Nanobody substitutions against a bacterial VOC family protein

Target, a VOC family protein from bacteria: MAKKASVAGKRKLSPAKKTTAVKKKRTVKKVVVKSKRPSKPKKKVLTTPKGYSSVTPYLIIDKASKAIDYYQKIFGAKVVMRMEKPGGKIGHAELKIGDSKIMLADEFPDMGACSPRAFGGCAVSIHLYTKNVDDVVKRAVAGGAKLLMPVMDMFYGDRSGSIEDPFGHRWYISTHIEDVTPATMRKRAAELYAKKK

Starting nanobody (VHH), numbered sequentially along the chain: QVQLQESGGGLVQAGGSLRLSCVASGRISDFDIMVWFRQAPGKERKFVAAINGGSTKYAESVKGRFTISRDNAKNTVHLQMNSLKPEDTAVYYCHSGFYKSPVHYWGKGTQVTVSS

Backbone model:
Amino acid sequence: MAKKASVAGKRKLSPAKKTTAVKKKRTVKKVVVKSKRPSKPKKKVLTTPKGYSSVTPYLIIDKASKAIDYYQKIFGAKVVMRMEKPGGKIGHAELKIGDSKIMLADEFPDMGACSPRAFGGCAVSIHLYTKNVDDVVKRAVAGGAKLLMPVMDMFYGDRSGSIEDPFGHRWYISTHIEDVTPATMRKRAAELYAKKK
Amino acid sequence: QVQLQESGGGLVQAGGSLRLSCVASGRISDFDIMVWFRQAPGKERKFVAAINGGSTKYAESVKGRFTISRDNAKNTVHLQMNSLKPEDTAVYYCHSGFYKSPVHYWGKGTQVTVSS
Repeated sequence: MAKKASVAGKRKLSPAKKTTAVKKKRTVKKVVVKSKRPSKPKKKVLTTPKGYSSVTPYLIIDKASKAIDYYQKIFGAKVVMRMEKPGGKIGHAELKIGDSKIMLADEFPDMGACSPRAFGGCAVSIHLYTKNVDDVVKRAVAGGAKLLMPVMDMFYGDRSGSIEDPFGHRWYISTHIEDVTPATMRKRAAELYAKKK
Repeated sequence: QVQLQESGGGLVQAGGSLRLSCVASGRISDFDIMVWFRQAPGKERKFVAAINGGSTKYAESVKGRFTISRDNAKNTVHLQMNSLKPEDTAVYYCHSGFYKSPVHYWGKGTQVTVSS
């Protein structure tokens, strides 16, 4: 009983199974030839810095350090930058709230930088989307905000309320609860108008 | 320019009723929320009731006793106040705001006094 001695003539495993897809990358060379003028070498600088949006609100606040504490506690704001002036005033600060930033500073009335209370109100309202508008508004009011509109479901698919914070700035705070198409929006609005002359 | 004018306040005995009205002059869009607030002497202004479209909301202290309603034909909001208590004594303000707008309109207020 001679076992053919191991005819393990198994061919070796070919590593040629190369699905090794060569990625054909584009060794695409850069095409820089469009400019006719001598171009100076420049680093690629984003026109909007990384981490910032094209638009950022800037708030002037009486007692801005207290406002930072309030926004951290109520909105979950995180301090990104804080630059103080002599005397403990905030010269410039930046807070991150969710995926966005706000900027703020203390009043400087001699240069025309006044908080909303100097003007009898605030002409701007900042809209904030949050996971739980009821909780945020409740905590905001408990922390000294004035309720301007109670939290209610609006026909356009947000559950919204609004407050004036203790520093005179106004916030519309919403939780998105329904995606409403423009057509449905117009239908709902038209139904409301039908009850008026 | 929108102006708000409240009426219907007065003196009433505990357990009685009053009906407040708020008439808006000028145009208020159909998306306005209309709110009643009240302010007792020495206290902060507090929410009482709100209506936007067909939805209503009430402060817990008035739920079941007060009813807010809207008469669009007359551009008027009402607050029916039943089972009044001395604690309901306050100046009642009508208030209007727009969706996402910082613009707010306040009436001058109407006094409600509930005697025991």

All structures and binding outcomes here were estimated by computation, and none was measured.

1. What D30E did to predicted binding was leave it about as it was. In CDR1 of the binder, D30 had rested against target L192 and Y193 and hydrogen bonded to the Y193 backbone. Glutamate, with the same charge and one more methylene, kept only the L192 contact. The interaction with Y193 therefore appeared dispensable. The starting nanobody remained the best design so far.

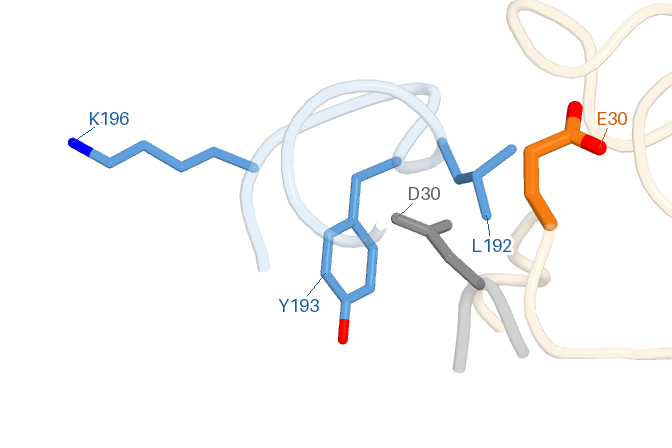
D30E beside target L192, Y193 and K196, with the old side chain gray, the new one orange and target residues blue. Throughout, dashed lines are the polar contacts of just the one model drawn; the text follows the consensus of the predictions, so the two can differ.

2. When P102A was introduced in CDR3, the modelled complex was essentially no different in strength. Proline had lain along target A123, V124 and S125. Alanine lost A123 but kept the other two, along with the backbone hydrogen bond to target R170. A small side chain seemed sufficient here, even without the rigidity of the proline ring. The substitution was not kept.

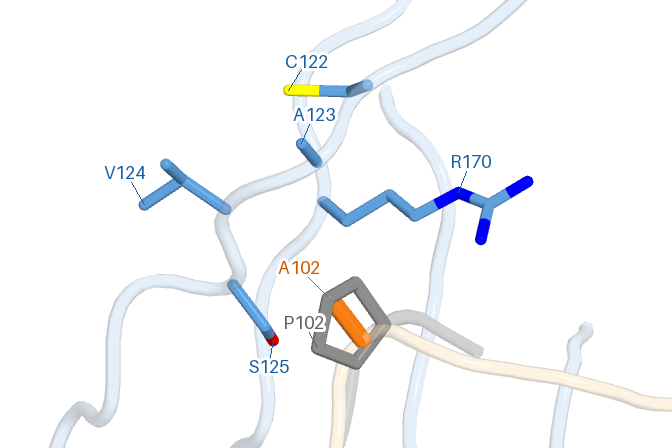
P102A with target C122, A123, V124, S125 and R170.

3. With G97S in place, the binder was predicted to match the best design so far. This CDR3 glycine had only grazed target M149, and serine found no lasting partner. Nearby, binder H95 lost its hydrogen bond to the backbone of target L148, at no evident cost. G97 was retained.

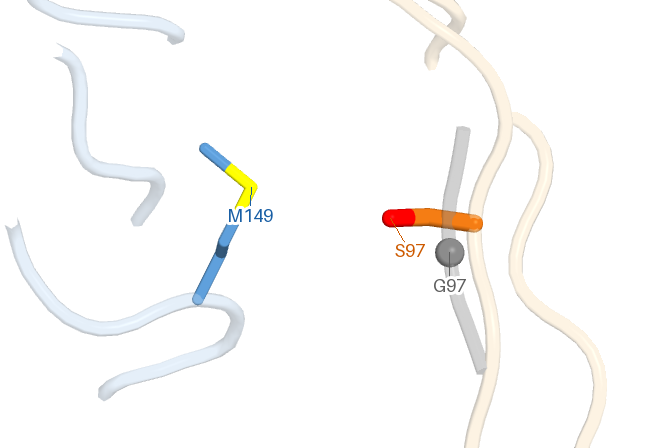
G97S with target M149.

4. According to the model, F31W likely had little effect on binding. In CDR1, phenylalanine had sat against target F155 and A189. The larger tryptophan made no consistent target contact, and the bond from binder H95 to target L148 again disappeared. The contacts did not explain why these losses were tolerated. The substitution was set aside.

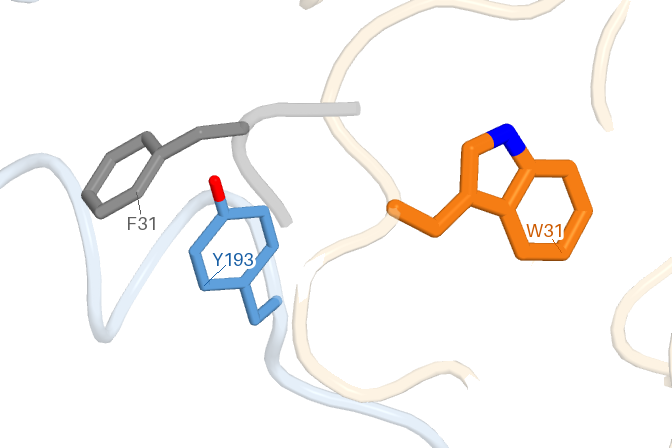
F31W with target Y193, the old binder laid onto the new pose.

5. Entry for the H104D variant. Predicted verdict: an equivalent binder. The CDR3 histidine had leaned on target L148, whereas aspartate formed a salt bridge with target R170. One interaction may simply have offset the other, since charged groups pay to shed water when they pair. H104 stayed.

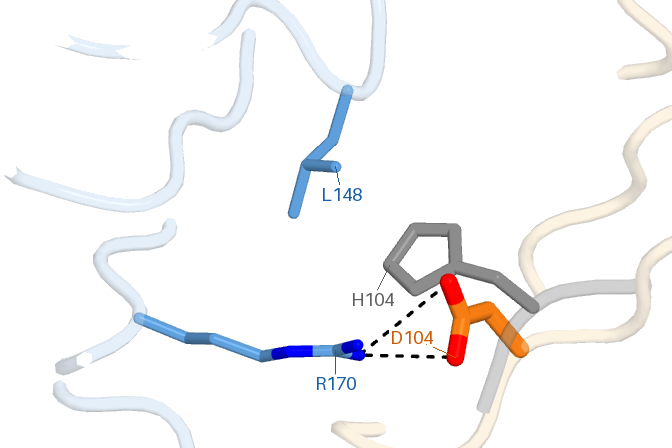
H104D with target L148 and R170.

6. Assessed S55W. Computed verdict: a loss. The CDR2 serine had been in faint contact with target M152 and D153. The tryptophan variant could not be placed reliably on the target, so its contacts could not be read. One possibility was that an indole needed more room than this part of the loop had beside the target strand. S55 was kept.

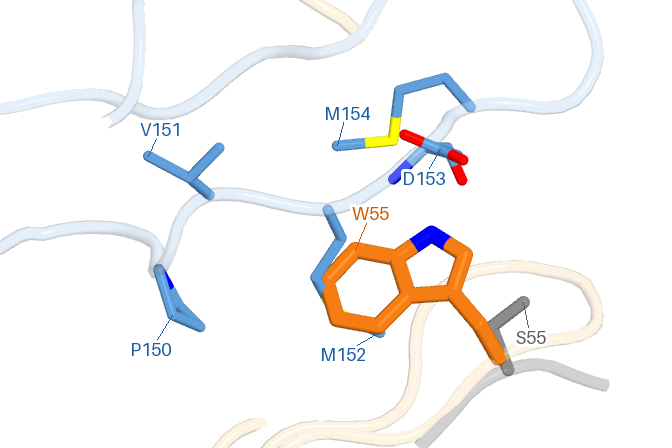
S55W with target P150 through M154, the variant laid onto the earlier design's pose.

7. What G54Y did to predicted binding was strengthen it. Glycine at this CDR2 position had made no stable contact, while tyrosine spread across target D153, M154, F155 and L192. The gain probably came from laying a broad aromatic ring over a largely nonpolar patch, bridging the target's strand and a neighbouring helix. G54Y was carried forward in the new best design so far.

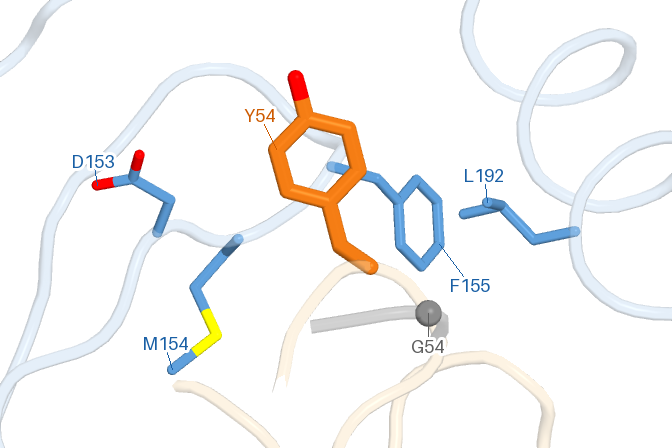
G54Y with target D153, M154, F155 and L192, the old binder laid onto the new pose.

8. When G53Y was added, the complex was predicted to be tighter. The CDR2 glycine had just brushed target L192, and tyrosine settled against both L192 and K196 on the target helix. CDR1 contacts also shifted: binder S29 met target K196 and binder I33 met target P150, while binder F31 left target F155. Covering the leucine and the hydrocarbon stem of the lysine plausibly helped, though those shifts may have contributed. G53Y joined G54Y in the best design so far.

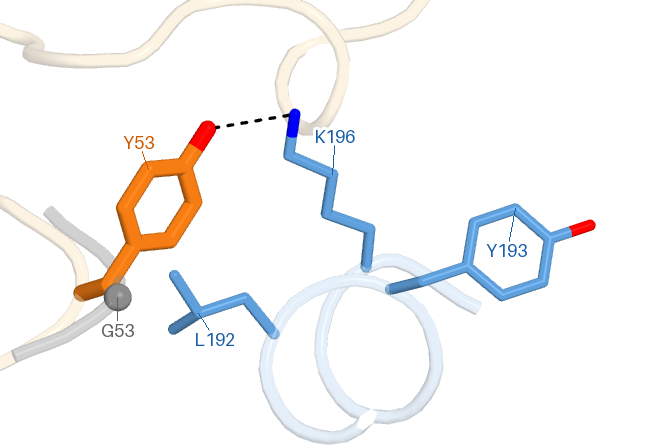
G53Y with target L192, Y193 and K196.

9. With P102L in place, the binder was predicted to underperform the best design so far. Leucine still touched target A123, V124 and S125, but lay against R170 without the backbone hydrogen bond. Binder Y53 exchanged target K196 for M154 and F155, and binder F37 and H104 lost target L147 and L148, respectively. Since alanine had kept the bond and been tolerated, the bulk of leucine may have displaced CDR3. P102 was retained.

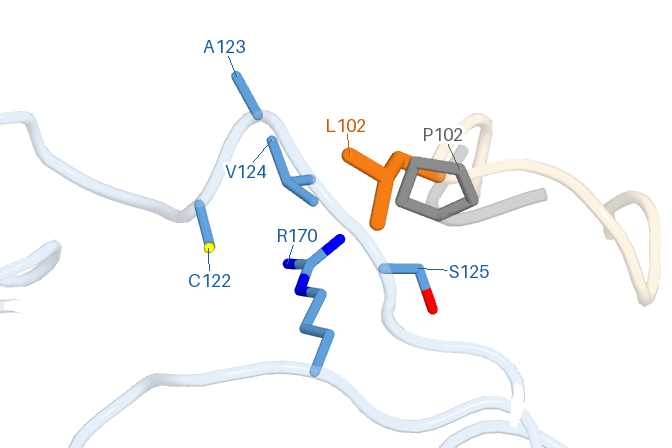
P102L with target C122, A123, V124, S125 and R170.

10. From what the model said, D30P likely left binding about the same. By this stage binder D30 only skimmed target K196, whereas proline fitted against L192, Y193 and K196. Binder I28 gained a backbone hydrogen bond to target K196, and binder F31 contacted target F155 and A189. In return, binder S29 and Y53 lost K196, and binder I33 lost target P150. The changes apparently cancelled, and D30 stayed.

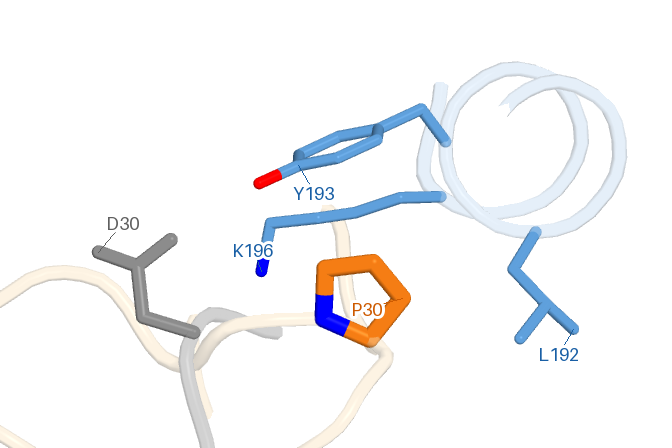
D30P with target L192, Y193 and K196, the old binder laid onto the new pose.

11. Entry for the I33S variant. Predicted verdict: an impaired binder. The CDR1 isoleucine had covered target M149 and P150, but serine made only glancing contact with M149, M152 and M154. Binder V35 and H95 picked up M149, while binder Y53 lost target K196 and binder K57 lost target M152. Serine was probably too short to fill the space against this methionine-rich surface. The substitution was dropped.

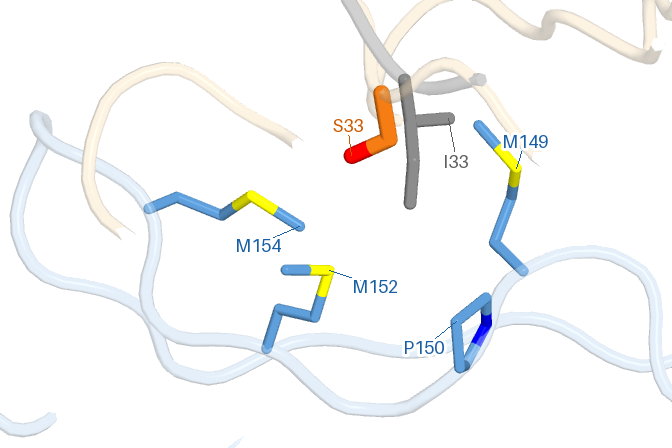
I33S with target M149, P150, M152 and M154.

12. Assessed H95I. Computed verdict: a large loss. At the base of CDR3, histidine had hydrogen bonded to the backbone of target L148. The isoleucine side chain could make no such bond and scarcely reached target M149. Binder P102 lost target V124, and a new salt bridge from binder K100 to target D158 did not compensate. Because the H95 bond had vanished harmlessly in steps 3 and 4, replacing a flat polar ring with a branched hydrocarbon probably mattered beyond that bond. H95 was kept.

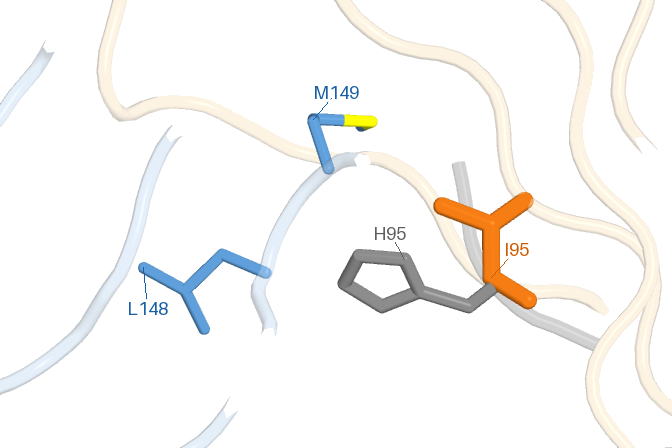
H95I with target L148 and M149.

13. What N52R did to predicted binding was weaken it greatly. The CDR2 asparagine had nestled against target M152 and hydrogen bonded to the backbone of target D153. With arginine, the model gave no dependable arrangement of the complex. A short amide seemed suited to this close approach to the strand, where a long cationic chain might not fit, but no new contacts were available to check that idea. N52 stayed.

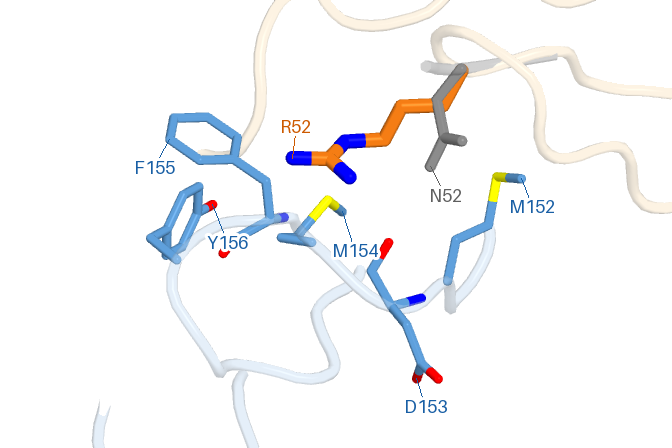
N52R with target M152 through Y156, the variant laid onto the earlier design's pose.

14. When R27K was introduced, predicted binding was practically unchanged. The CDR1 arginine had lightly touched target K196 and K197, and lysine held no regular contact, suggesting a peripheral position. Elsewhere, binder H104 left target M149 to contact and hydrogen bond with target R170, and binder I33 lost target P150. The substitution was not carried forward.

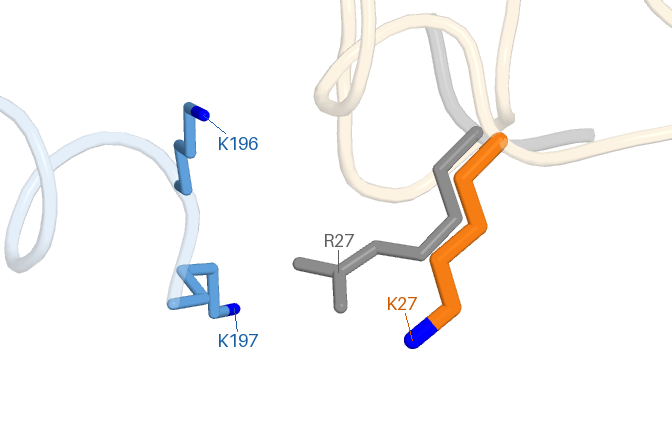
R27K with target K196 and K197.

15. With I51D in place, the binder was predicted to outperform the best design so far by a wide margin. The CDR2 isoleucine had no persistent target contact, and aspartate itself only grazed target M152. Its binder neighbours gained more: A50 met target M152, Y54 reached target R188, and S55 hydrogen bonded to the backbone of target D153. Binder I33 lost target P150, and framework F47 lost target L147. The benefit was probably indirect, through a better seating of CDR2 along the strand. I51D was carried forward with both tyrosines.

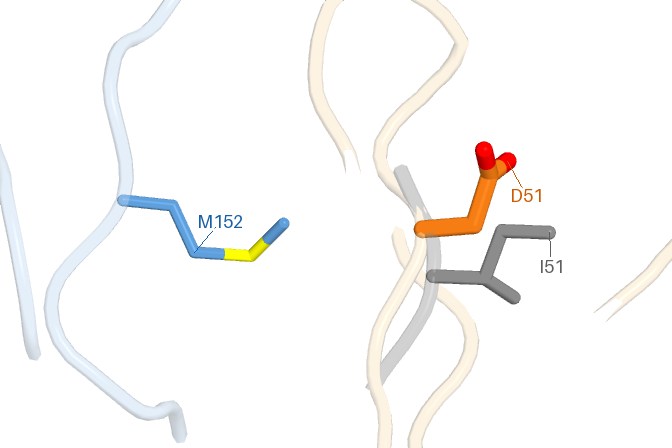
I51D with target M152.

16. According to the model, Y53K likely had no appreciable effect on binding. Binder Y53 had by now lain against target L192, K195 and K196, with a backbone hydrogen bond to K195. Lysine kept only L192, and a salt bridge between binder D32 and target K196 was also lost. Its long hydrocarbon stem may have covered L192 as glycine could not, which would make that the important contact. Y53 was retained.

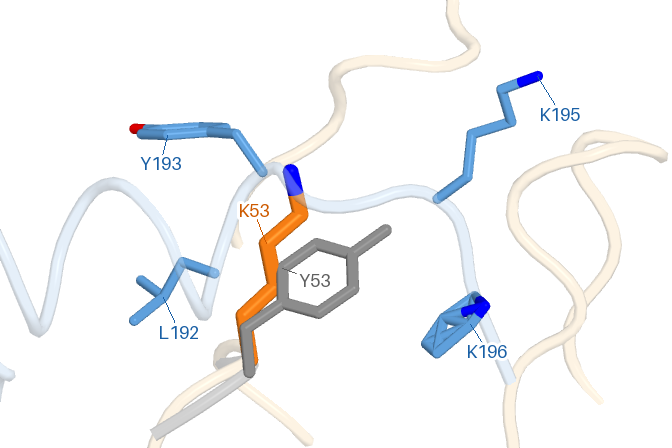
Y53K with target L192, Y193, K195 and K196.

17. Entry for the I33N variant. Predicted verdict: an equivalent binder. Asparagine preserved the contact that isoleucine made with target M149, and binder framework residue F37 gained target L148. Compared with the loss from serine, albeit in an earlier design, this suggested that reaching M149 mattered more than being strictly hydrophobic. I33 stayed.

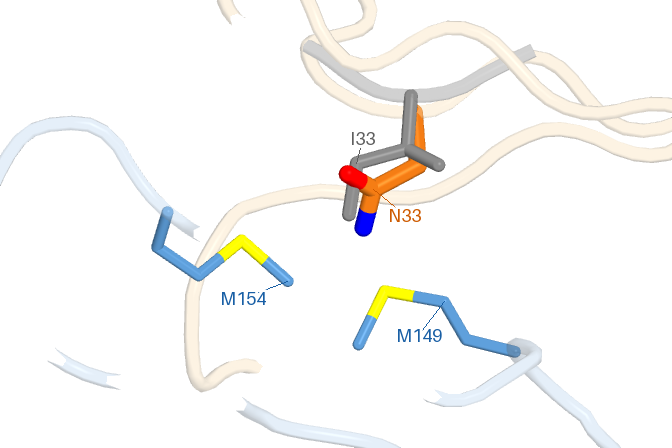
I33N with target M149 and M154.

The best design overall carried I51D, G53Y and G54Y. It was predicted to bind far better than the starting nanobody, and its interface was modelled with confidence.

Final sequence: QVQLQESGGGLVQAGGSLRLSCVASGRISDFDIMVWFRQAPGKERKFVAADNYYSTKYAESVKGRFTISRDNAKNTVHLQMNSLKPEDTAVYYCHSGFYKSPVHYWGKGTQVTVSS

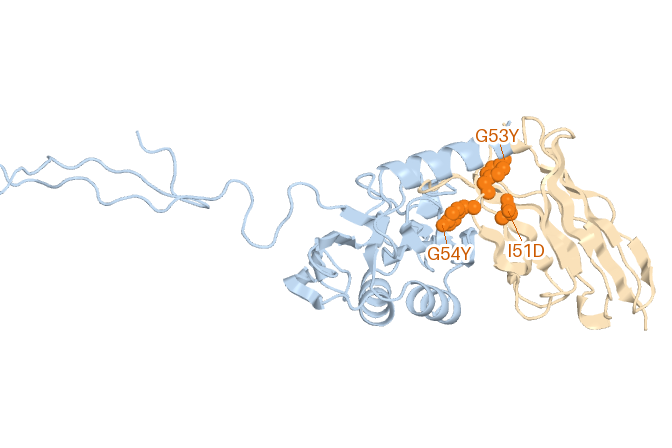
The whole final complex, with the target pale blue, the binder pale orange and the side chains of I51D, G53Y and G54Y as orange spheres.

Taken together, the predictions favored a binder whose CDR2 followed the target stretch from V151 to F155. Binder N52, S55 and K57 hydrogen bonded to its backbone, and the compact polar residues at 52 and 55 fared better than the bulky replacements tried. Aspartate was favored at 51, apparently for its effect on the loop. Position 54 benefited from an aromatic ring over target M154 and F155, and position 53 from a side chain long enough to cover target L192, whether tyrosine or lysine.

Outside CDR2, the predictions favored histidine at binder position 95, beside target L148, and enough length at 33 to reach target M149. At 102 they favored a small residue, proline or alanine, that preserved the backbone bond to target R170. Binder V35, F37 and F47 covered target L147 and P150, while binder Y99 and K100 lay around target Y156, but none of these was varied. The substitutions tried at binder positions 27, 30, 31, 97 and 104 made little predicted difference. The changes to avoid were N52R and H95I above all, followed by tryptophan at 55, leucine at 102 and serine at 33.